# Side-chain recognition between a minibinder and a viral methyltransferase

The target was a methyltransferase from a viral metagenome, possibly a single domain of the protein.

Target sequence: MKMEGQYTFNNWYIPQRMMDGINRYLDYGVIPGGFLQAVICNDLMEAACRADIENRNNLPAFVAFFYHHTPSGCWGSQEKMLAWHERGGLTCN

Starting minibinder: MSIEELLALLEKAASEGKSEAAKLAVALLKAMYEIAKEKGNEKALKRIARIAEAFTKNPGNFTEFFKAFNKLFREMAEEAEDDDDDDDDD

Structure prediction before any mutation:
Amino acid sequence: MKMEGQYTFNNWYIPQRMMDGINRYLDYGVIPGGFLQAVICNDLMEAACRADIENRNNLPAFVAFFYHHTPSGCWGSQEKMLAWHERGGLTCN
Amino acid sequence: MSIEELLALLEKAASEGKSEAAKLAVALLKAMYEIAKEKGNEKALKRIARIAEAFTKNPGNFTEFFKAFNKLFREMAEEAEDDDDDDDDD
Repeated sequence: MKMEGQYTFNNWYIPQRMMDGINRYLDYGVIPGGFLQAVICNDLMEAACRADIENRNNLPAFVAFFYHHTPSGCWGSQEKMLAWHERGGLTCN
Repeated sequence: MSIEELLALLEKAASEGKSEAAKLAVALLKAMYEIAKEKGNEKALKRIARIAEAFTKNPGNFTEFFKAFNKLFREMAEEAEDDDDDDDDD
């Protein structure tokens, strides 16, 4: 997978190393690791606790990305995350 | 005081206090403000203002901040999900 663009929002960014997990979740419904699960499930206190320093400092970019640039059906609760997983993301629509 | 003025004051206070938790709280509010403003979501803007004001009055209470912020974020997600209703909001 080629990825040249880094998502930025104001002064925050999504570390490029995190984009593969995000894209697998969006495209195929693959459940990501605990930090991204917390973001997707709207448990931002838990996300802040699970994040390494770089992800914690950039948590607003993750929030903005899911809200602004992804289908509303893939984030906001654990129920939505599991449904997105079961449908197989965007490619199994 | 405007949301922008409130956020600027909170950001300055967090930076001067060297509180990483406060910096994160302000950053999250700023992100949601920019999204709500771009979308014209007046309900979210009012909630963001109330969260900012409450945090100004009690800047050490991160539990209440994240509780309110999670509710805001969930409600914004649910509003986006309701697009398959045929415009009951008229």

Every structure and binding effect described here was predicted by computation rather than measured.

## 1. I35V and N70K

Predicted affinity was essentially unchanged. In binder helix 2, I35 had rested against target A64 and Y67; the shorter valine kept both and added F9 and H68. In helix 4, lysine preserved the backbone hydrogen bond from position 70 to target N42. Both swaps appeared tolerable, but the starting design remained the parent, the running best on which each mutant was built.

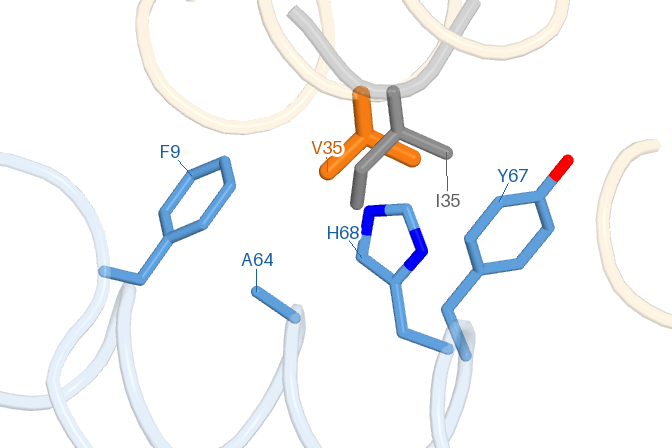
I35V beside target F9, A64, Y67 and H68, with the old side chain gray, the new one orange and target residues blue. These views use one predicted model apiece and draw its polar contacts as dashes; a bond that most other predictions lack is treated as absent in the text.

## 2. E20T and M76Y

Predicted binding was weaker, and the pair was dropped. E20 in helix 2 had grazed target N57, while M76 in helix 4 lay against target Y67. A rigid ring may have fitted less well than flexible methionine, but the mutant could not be placed reliably, leaving the cause open.

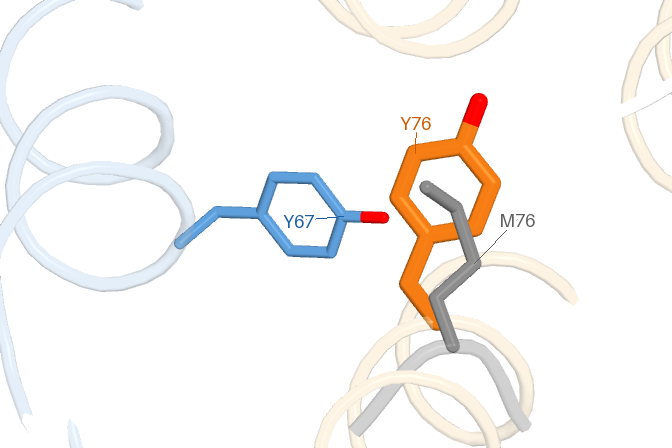
M76Y with target Y67.

## 3. E34N and I35W

These neighboring helix 2 swaps gave a predicted loss and were discarded. E34 had leaned on target F9, and I35 on A64 and Y67. No dependable binding geometry emerged, so crowding by the bulky tryptophan was only one possible explanation.

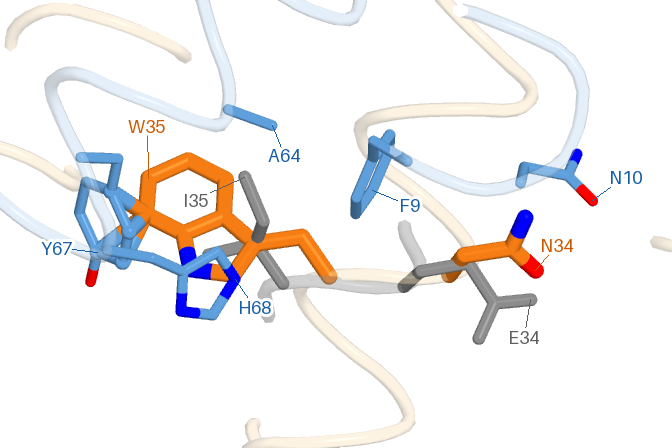
I35W and E34N among target F9, N10, A64, Y67 and H68.

## 4. I35V and E38K

Predicted affinity held level, and the parent stayed. Valine again covered target A64 and Y67 and reached F9. One helical turn along, lysine settled against target H68, which glutamate had only brushed. Elsewhere, binder N70 and E81 gained hydrogen bonds to target L44 and S72, without any net benefit.

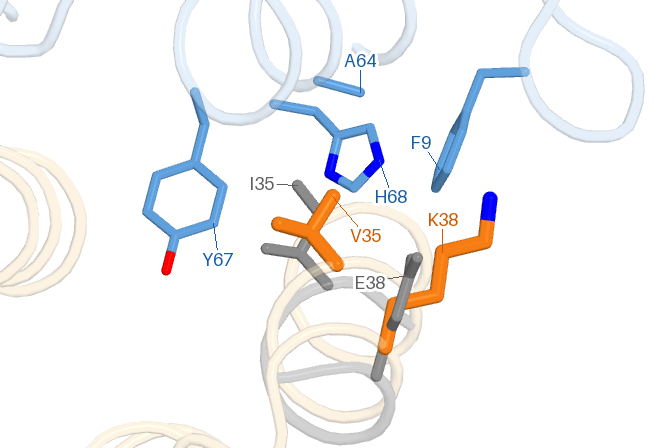
I35V and E38K near target F9, A64, Y67 and H68.

## 5. A27D

Predicted affinity rose, and this mutant became the parent. Alanine and aspartate at this helix 2 position both lay against W12, in a target loop. The gain belonged to this swap alone, yet the unchanged contact did not explain it. A small polar group may suit the edge of a tryptophan ring.

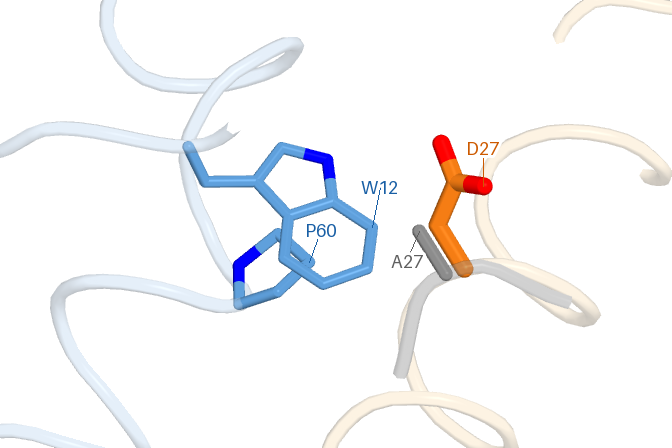
A27D next to target W12 and P60.

## 6. D27P and A31V

The combination was computed to be unfavorable and was set aside. Proline kept target W12 and added P60, while valine extended the contacts of position 31 from F9 and P60 to V63 and A64. However, binder L24 moved from target L59 to A48 and R56, L28 lost P60, and I35 lost F9. Proline, which lacks a backbone NH, may have distorted helix 2, or valine may have wedged it out of position.

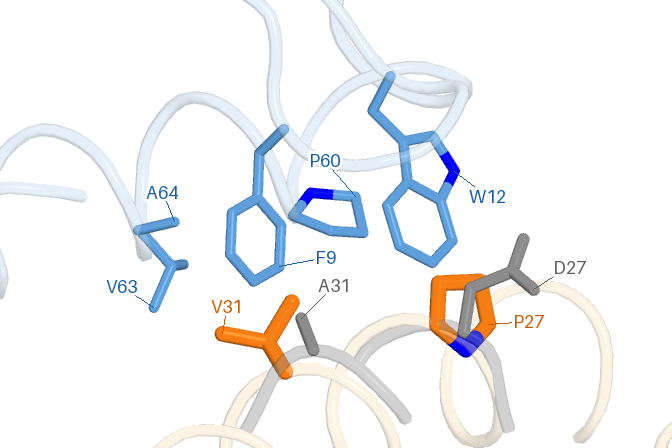
A31V and D27P with target F9, W12, P60, V63 and A64.

## 7. D27L and F62Y

Predicted affinity fell, so neither swap was kept. D27 had adjoined target W12, and F62 in helix 4 had made only glancing contact with target M45. Leucine might seem a natural partner for tryptophan, but the modelled complex was too uncertain to judge either it or the added tyrosine hydroxyl.

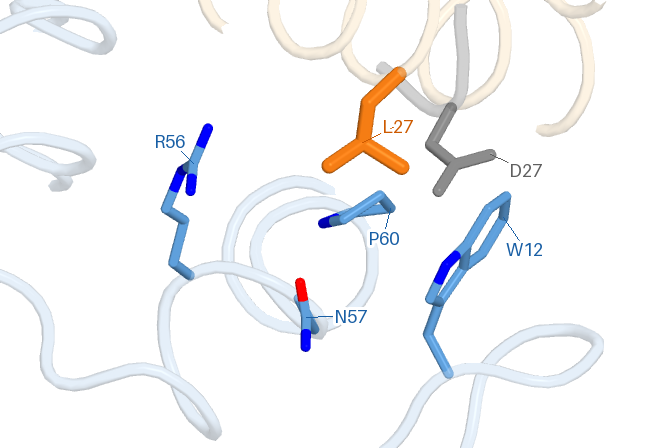
D27L near target W12, R56, N57 and P60.

## 8. K39H and E81Q

There was no appreciable predicted change, and the parent was retained. Histidine took over lysine's contact with target Y67 from helix 2. In helix 4, neutral glutamine still touched target S72 but gave up glutamate's hydrogen bond to it and the salt bridge to target K80. That ion pair seemed dispensable, perhaps because water competes well for exposed charges.

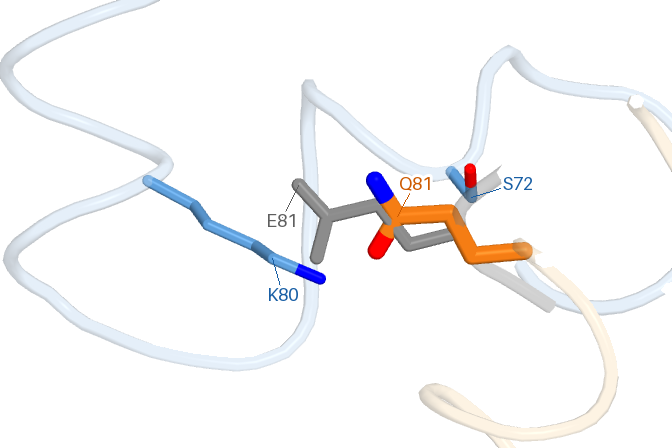
E81Q with target S72 and K80.

## 9. K39R and F66L

Predicted affinity decreased, and the mutant was abandoned. Arginine met target Y67 just as lysine had. In helix 4, F66 had spanned target L44 and M45, whereas leucine reached only M45. Reduced coverage of this hydrophobic patch was the likelier cause, although it was not tested separately.

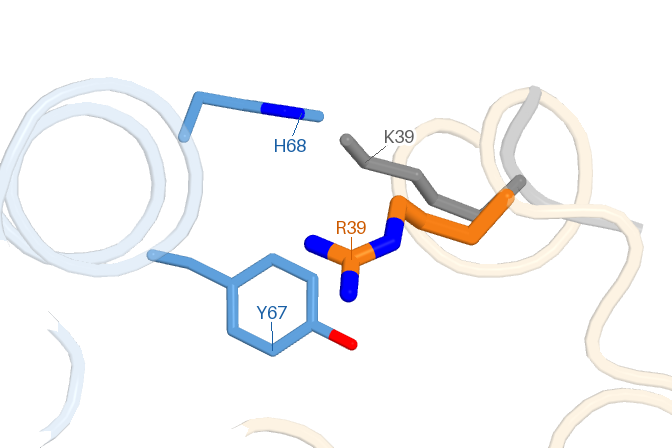
K39R beside target Y67 and H68.

## 10. F73V and E81F

These helix 4 swaps brought a predicted gain, and both were carried forward. F73 had touched target N42, V63 and W75; valine kept N42 and W75. F81 lost glutamate's links to target S72 and K80 and found no lasting partner. Meanwhile, binder A31 shifted from target F9 to W12. The smaller residue at 73 may have let the helices seat better.

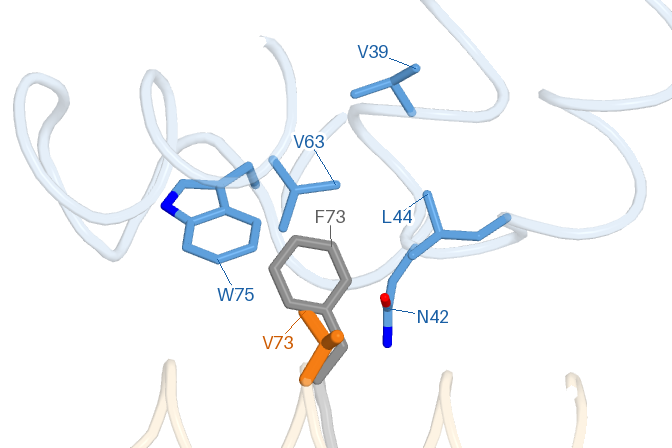
F73V among target V39, N42, L44, V63 and W75.

## 11. M32F and A77R

The mutant was computed to be about neutral and was not adopted. In helix 2, phenylalanine lay against target V63 and Y67, where methionine had just skimmed V63. In helix 4, arginine added target Y67 and S72 to alanine's contact with W75, but approached target K80. Repulsion between the positive charges may have offset the extra packing.

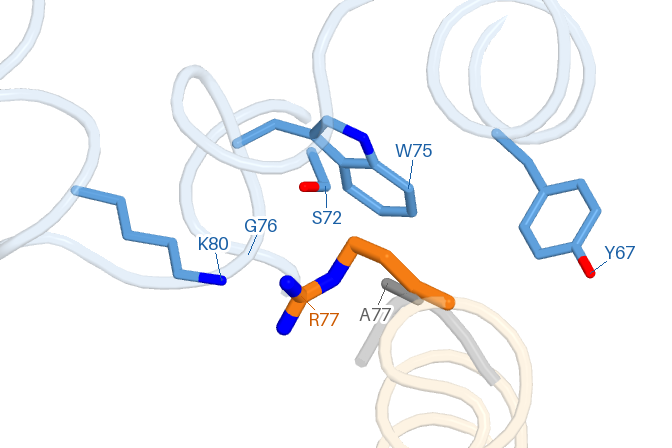
A77R with target Y67, S72, W75, G76 and K80.

## 12. A31G and F69L

Predicted binding weakened, and the parent stood. A31 had nestled against target W12 and P60, which glycine hardly reached. Leucine in helix 4 kept phenylalanine's contact with target L44. Binder L24 and D27 also lost target L59 and W12, respectively. Removing alanine's methyl group plausibly left a gap and loosened helix 2, though the smaller residue at 69 may have contributed.

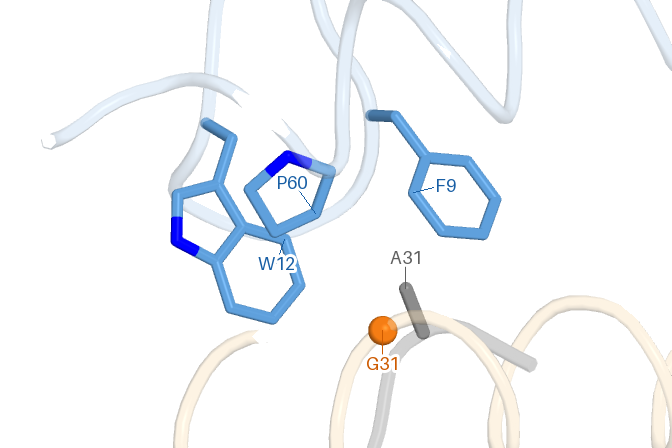
A31G facing target F9, W12 and P60.

## 13. L28F and E38Q

Predicted affinity fell sharply, and both helix 2 swaps were rejected. L28 had fitted against target L59 and P60; phenylalanine kept L59 but traded P60 for L44 and V63. Glutamine lost the hydrogen bond that E38 made to target H68 in this parent. A poorly fitting ring, the missing bond or both could have been responsible.

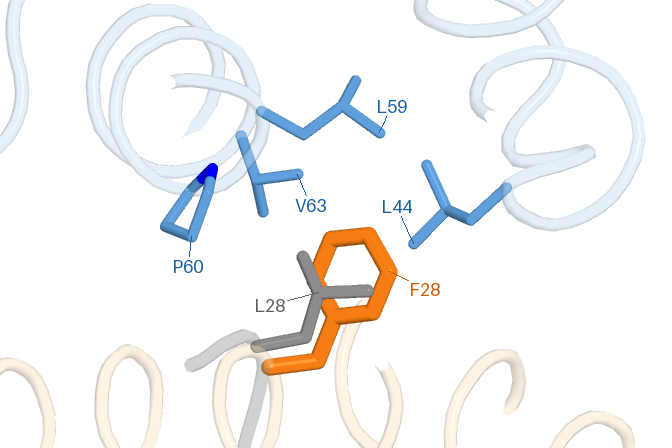
L28F against target L44, L59, P60 and V63.

## 14. L28I and K30E

The predicted loss was large, and the parent was kept. The mutant had no trustworthy placement on the target. K30 had been only marginally in contact with target W12, whereas L28 sat firmly on L59 and P60. Leucine's exact shape may therefore have mattered, since isoleucine branches closer to the backbone, but the charge reversal at 30 could not be excluded.

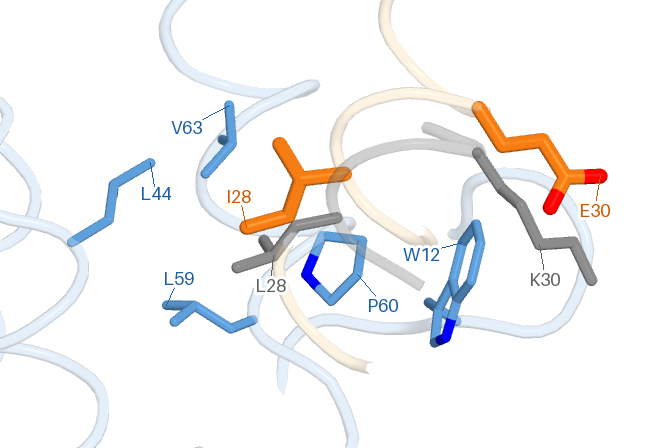
L28I and K30E with target W12, L44, L59, P60 and V63.

## 15. A21M and A80K

Predicted binding was stronger, making this the new parent. Neither alanine had engaged the target consistently. Methionine reached from helix 2 to target A48, while the binder's new K80 in helix 4 remained without a steady partner. The added nonpolar contact was the more evident explanation, although the swaps were not separated.

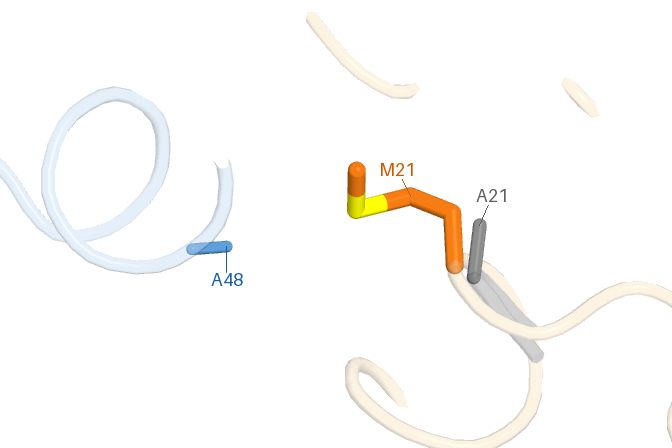
A21M with target A48.

## 16. V73F

Restoring phenylalanine was computed to be unfavorable, so valine stayed. In this parent, V73 touched target N42, V63 and W75; the ring kept the latter two but exchanged N42 for Y67. This single swap isolated a preference for valine and supported its role in mutant 10. A compact side chain apparently fitted better beside the target's N42 loop.

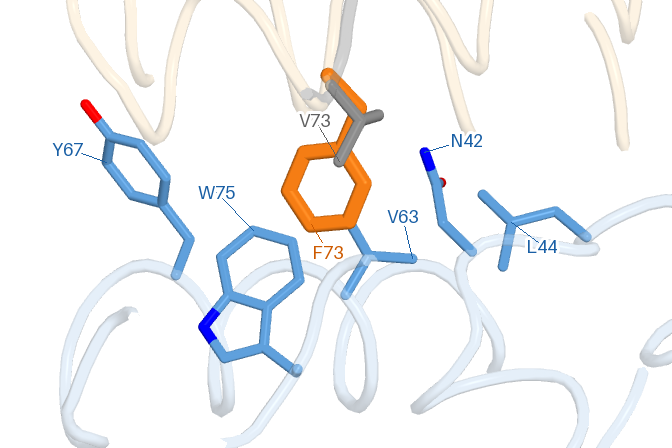
V73F among target N42, L44, V63, Y67 and W75.

## 17. L24T and A77R

Predicted affinity increased, and both swaps passed into the parent. In helix 2, L24 had contacted target A48 and L59, whereas the smaller, polar threonine lay against R56. Arginine kept target W75 and added S72, and neighboring binder M76 gained a backbone hydrogen bond to target Y67. Unlike in mutant 11, arginine showed no close approach to target K80. That may have helped, but the background and companion swap also differed.

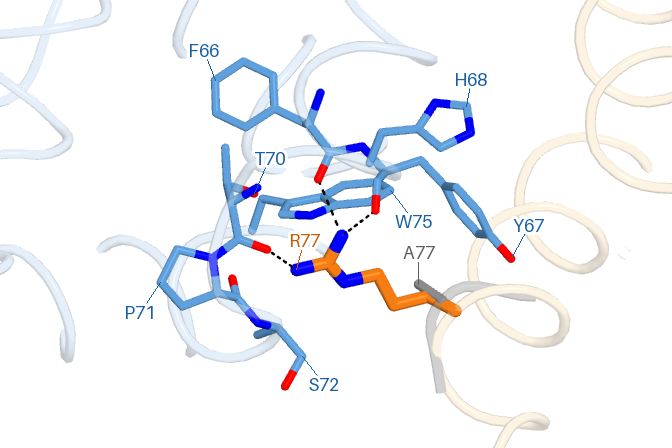
A77R with target F66, Y67, H68, T70, P71, S72 and W75.

## 18. N41Y

Predicted affinity stayed about the same, and the swap was not taken up. Neither asparagine nor tyrosine in this binder loop made a persistent target contact, so the ring presumably had nothing to bind. Nearby binder K39 gained contact with target Y67 to no evident effect.

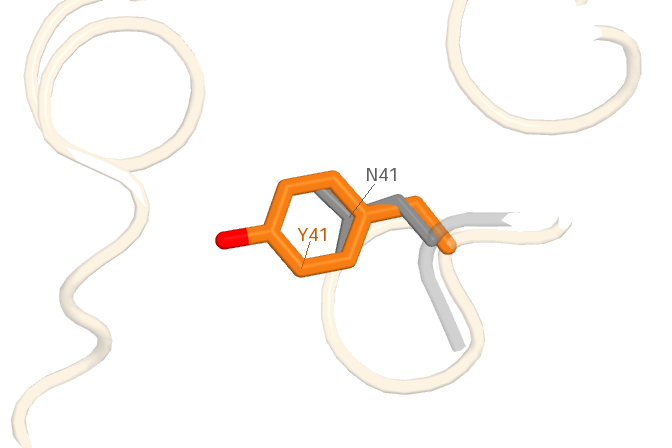
N41Y, with no target residue close enough to be drawn.

## 19. R74K and M76L

These helix 4 swaps made little predicted difference, and the parent remained. Lysine, like arginine, only skirted target N42. Leucine lost methionine's backbone hydrogen bond and most of its packing with target Y67. Binder K80, however, now lay against Y67 and hydrogen-bonded to the backbone of target Y67 and H68, which may have compensated.

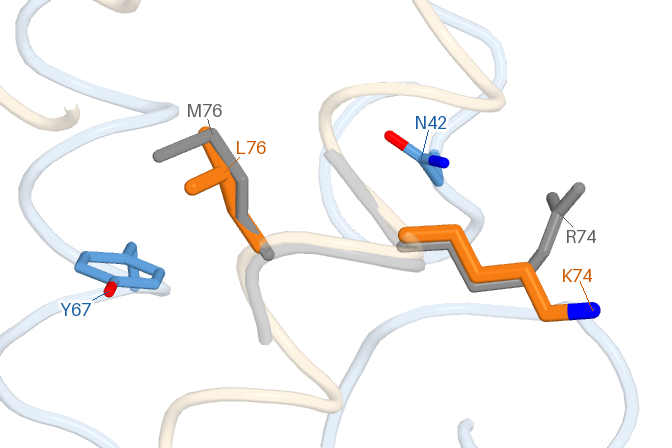
M76L and R74K with target N42 and Y67.

## What the target favored

The best design was mutant 17, carrying A21M, L24T, A27D, F73V, A77R, A80K and E81F. Its predicted binding was far stronger than that of the starting design, and its interface was modelled with confidence.

Final sequence: MSIEELLALLEKAASEGKSEMAKTAVDLLKAMYEIAKEKGNEKALKRIARIAEAFTKNPGNFTEFFKAFNKLVREMREEKFDDDDDDDDD

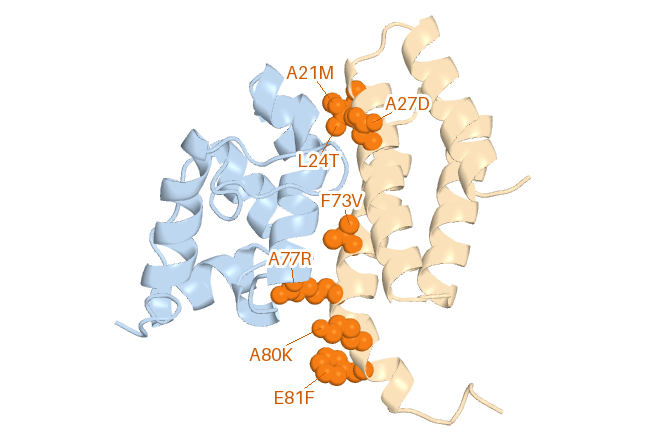
The final complex, with the target pale blue, the binder pale orange and side chains that differ from the start as orange spheres.

Along binder helix 2, the predictions favored closely fitted nonpolar residues: leucine at 28 against target L59 and P60, alanine at 31 against W12 and P60, and isoleucine or valine at 35 against F9, A64, Y67 and H68. Polar residues flanked them, with aspartate at 27 preferred over alanine beside target W12, and E34 against target F9. At the helix's start, binder M21 reached target A48, while T24 and a salt-bridging E20 met target R56.

Along helix 4, the favored design kept phenylalanines at 66 and 69 over the target's L44 and M45 patch, with N70 hydrogen-bonded to target N42. Position 73 called for compact valine between target N42 and W75. Binder M76 lay against target Y67, and R77 against S72 and W75. The salt bridge to target K80 appeared unnecessary.

The predictions argued against phenylalanine at 73. Less directly, because those swaps came in pairs, they discouraged reshaping L28, enlarging or shrinking A31, placing proline or leucine at 27, trimming F66 or F69, and introducing large rings at 35 or 76. Additional contacts alone were a poor guide to predicted affinity, which seemed to depend more on how well each side chain fitted.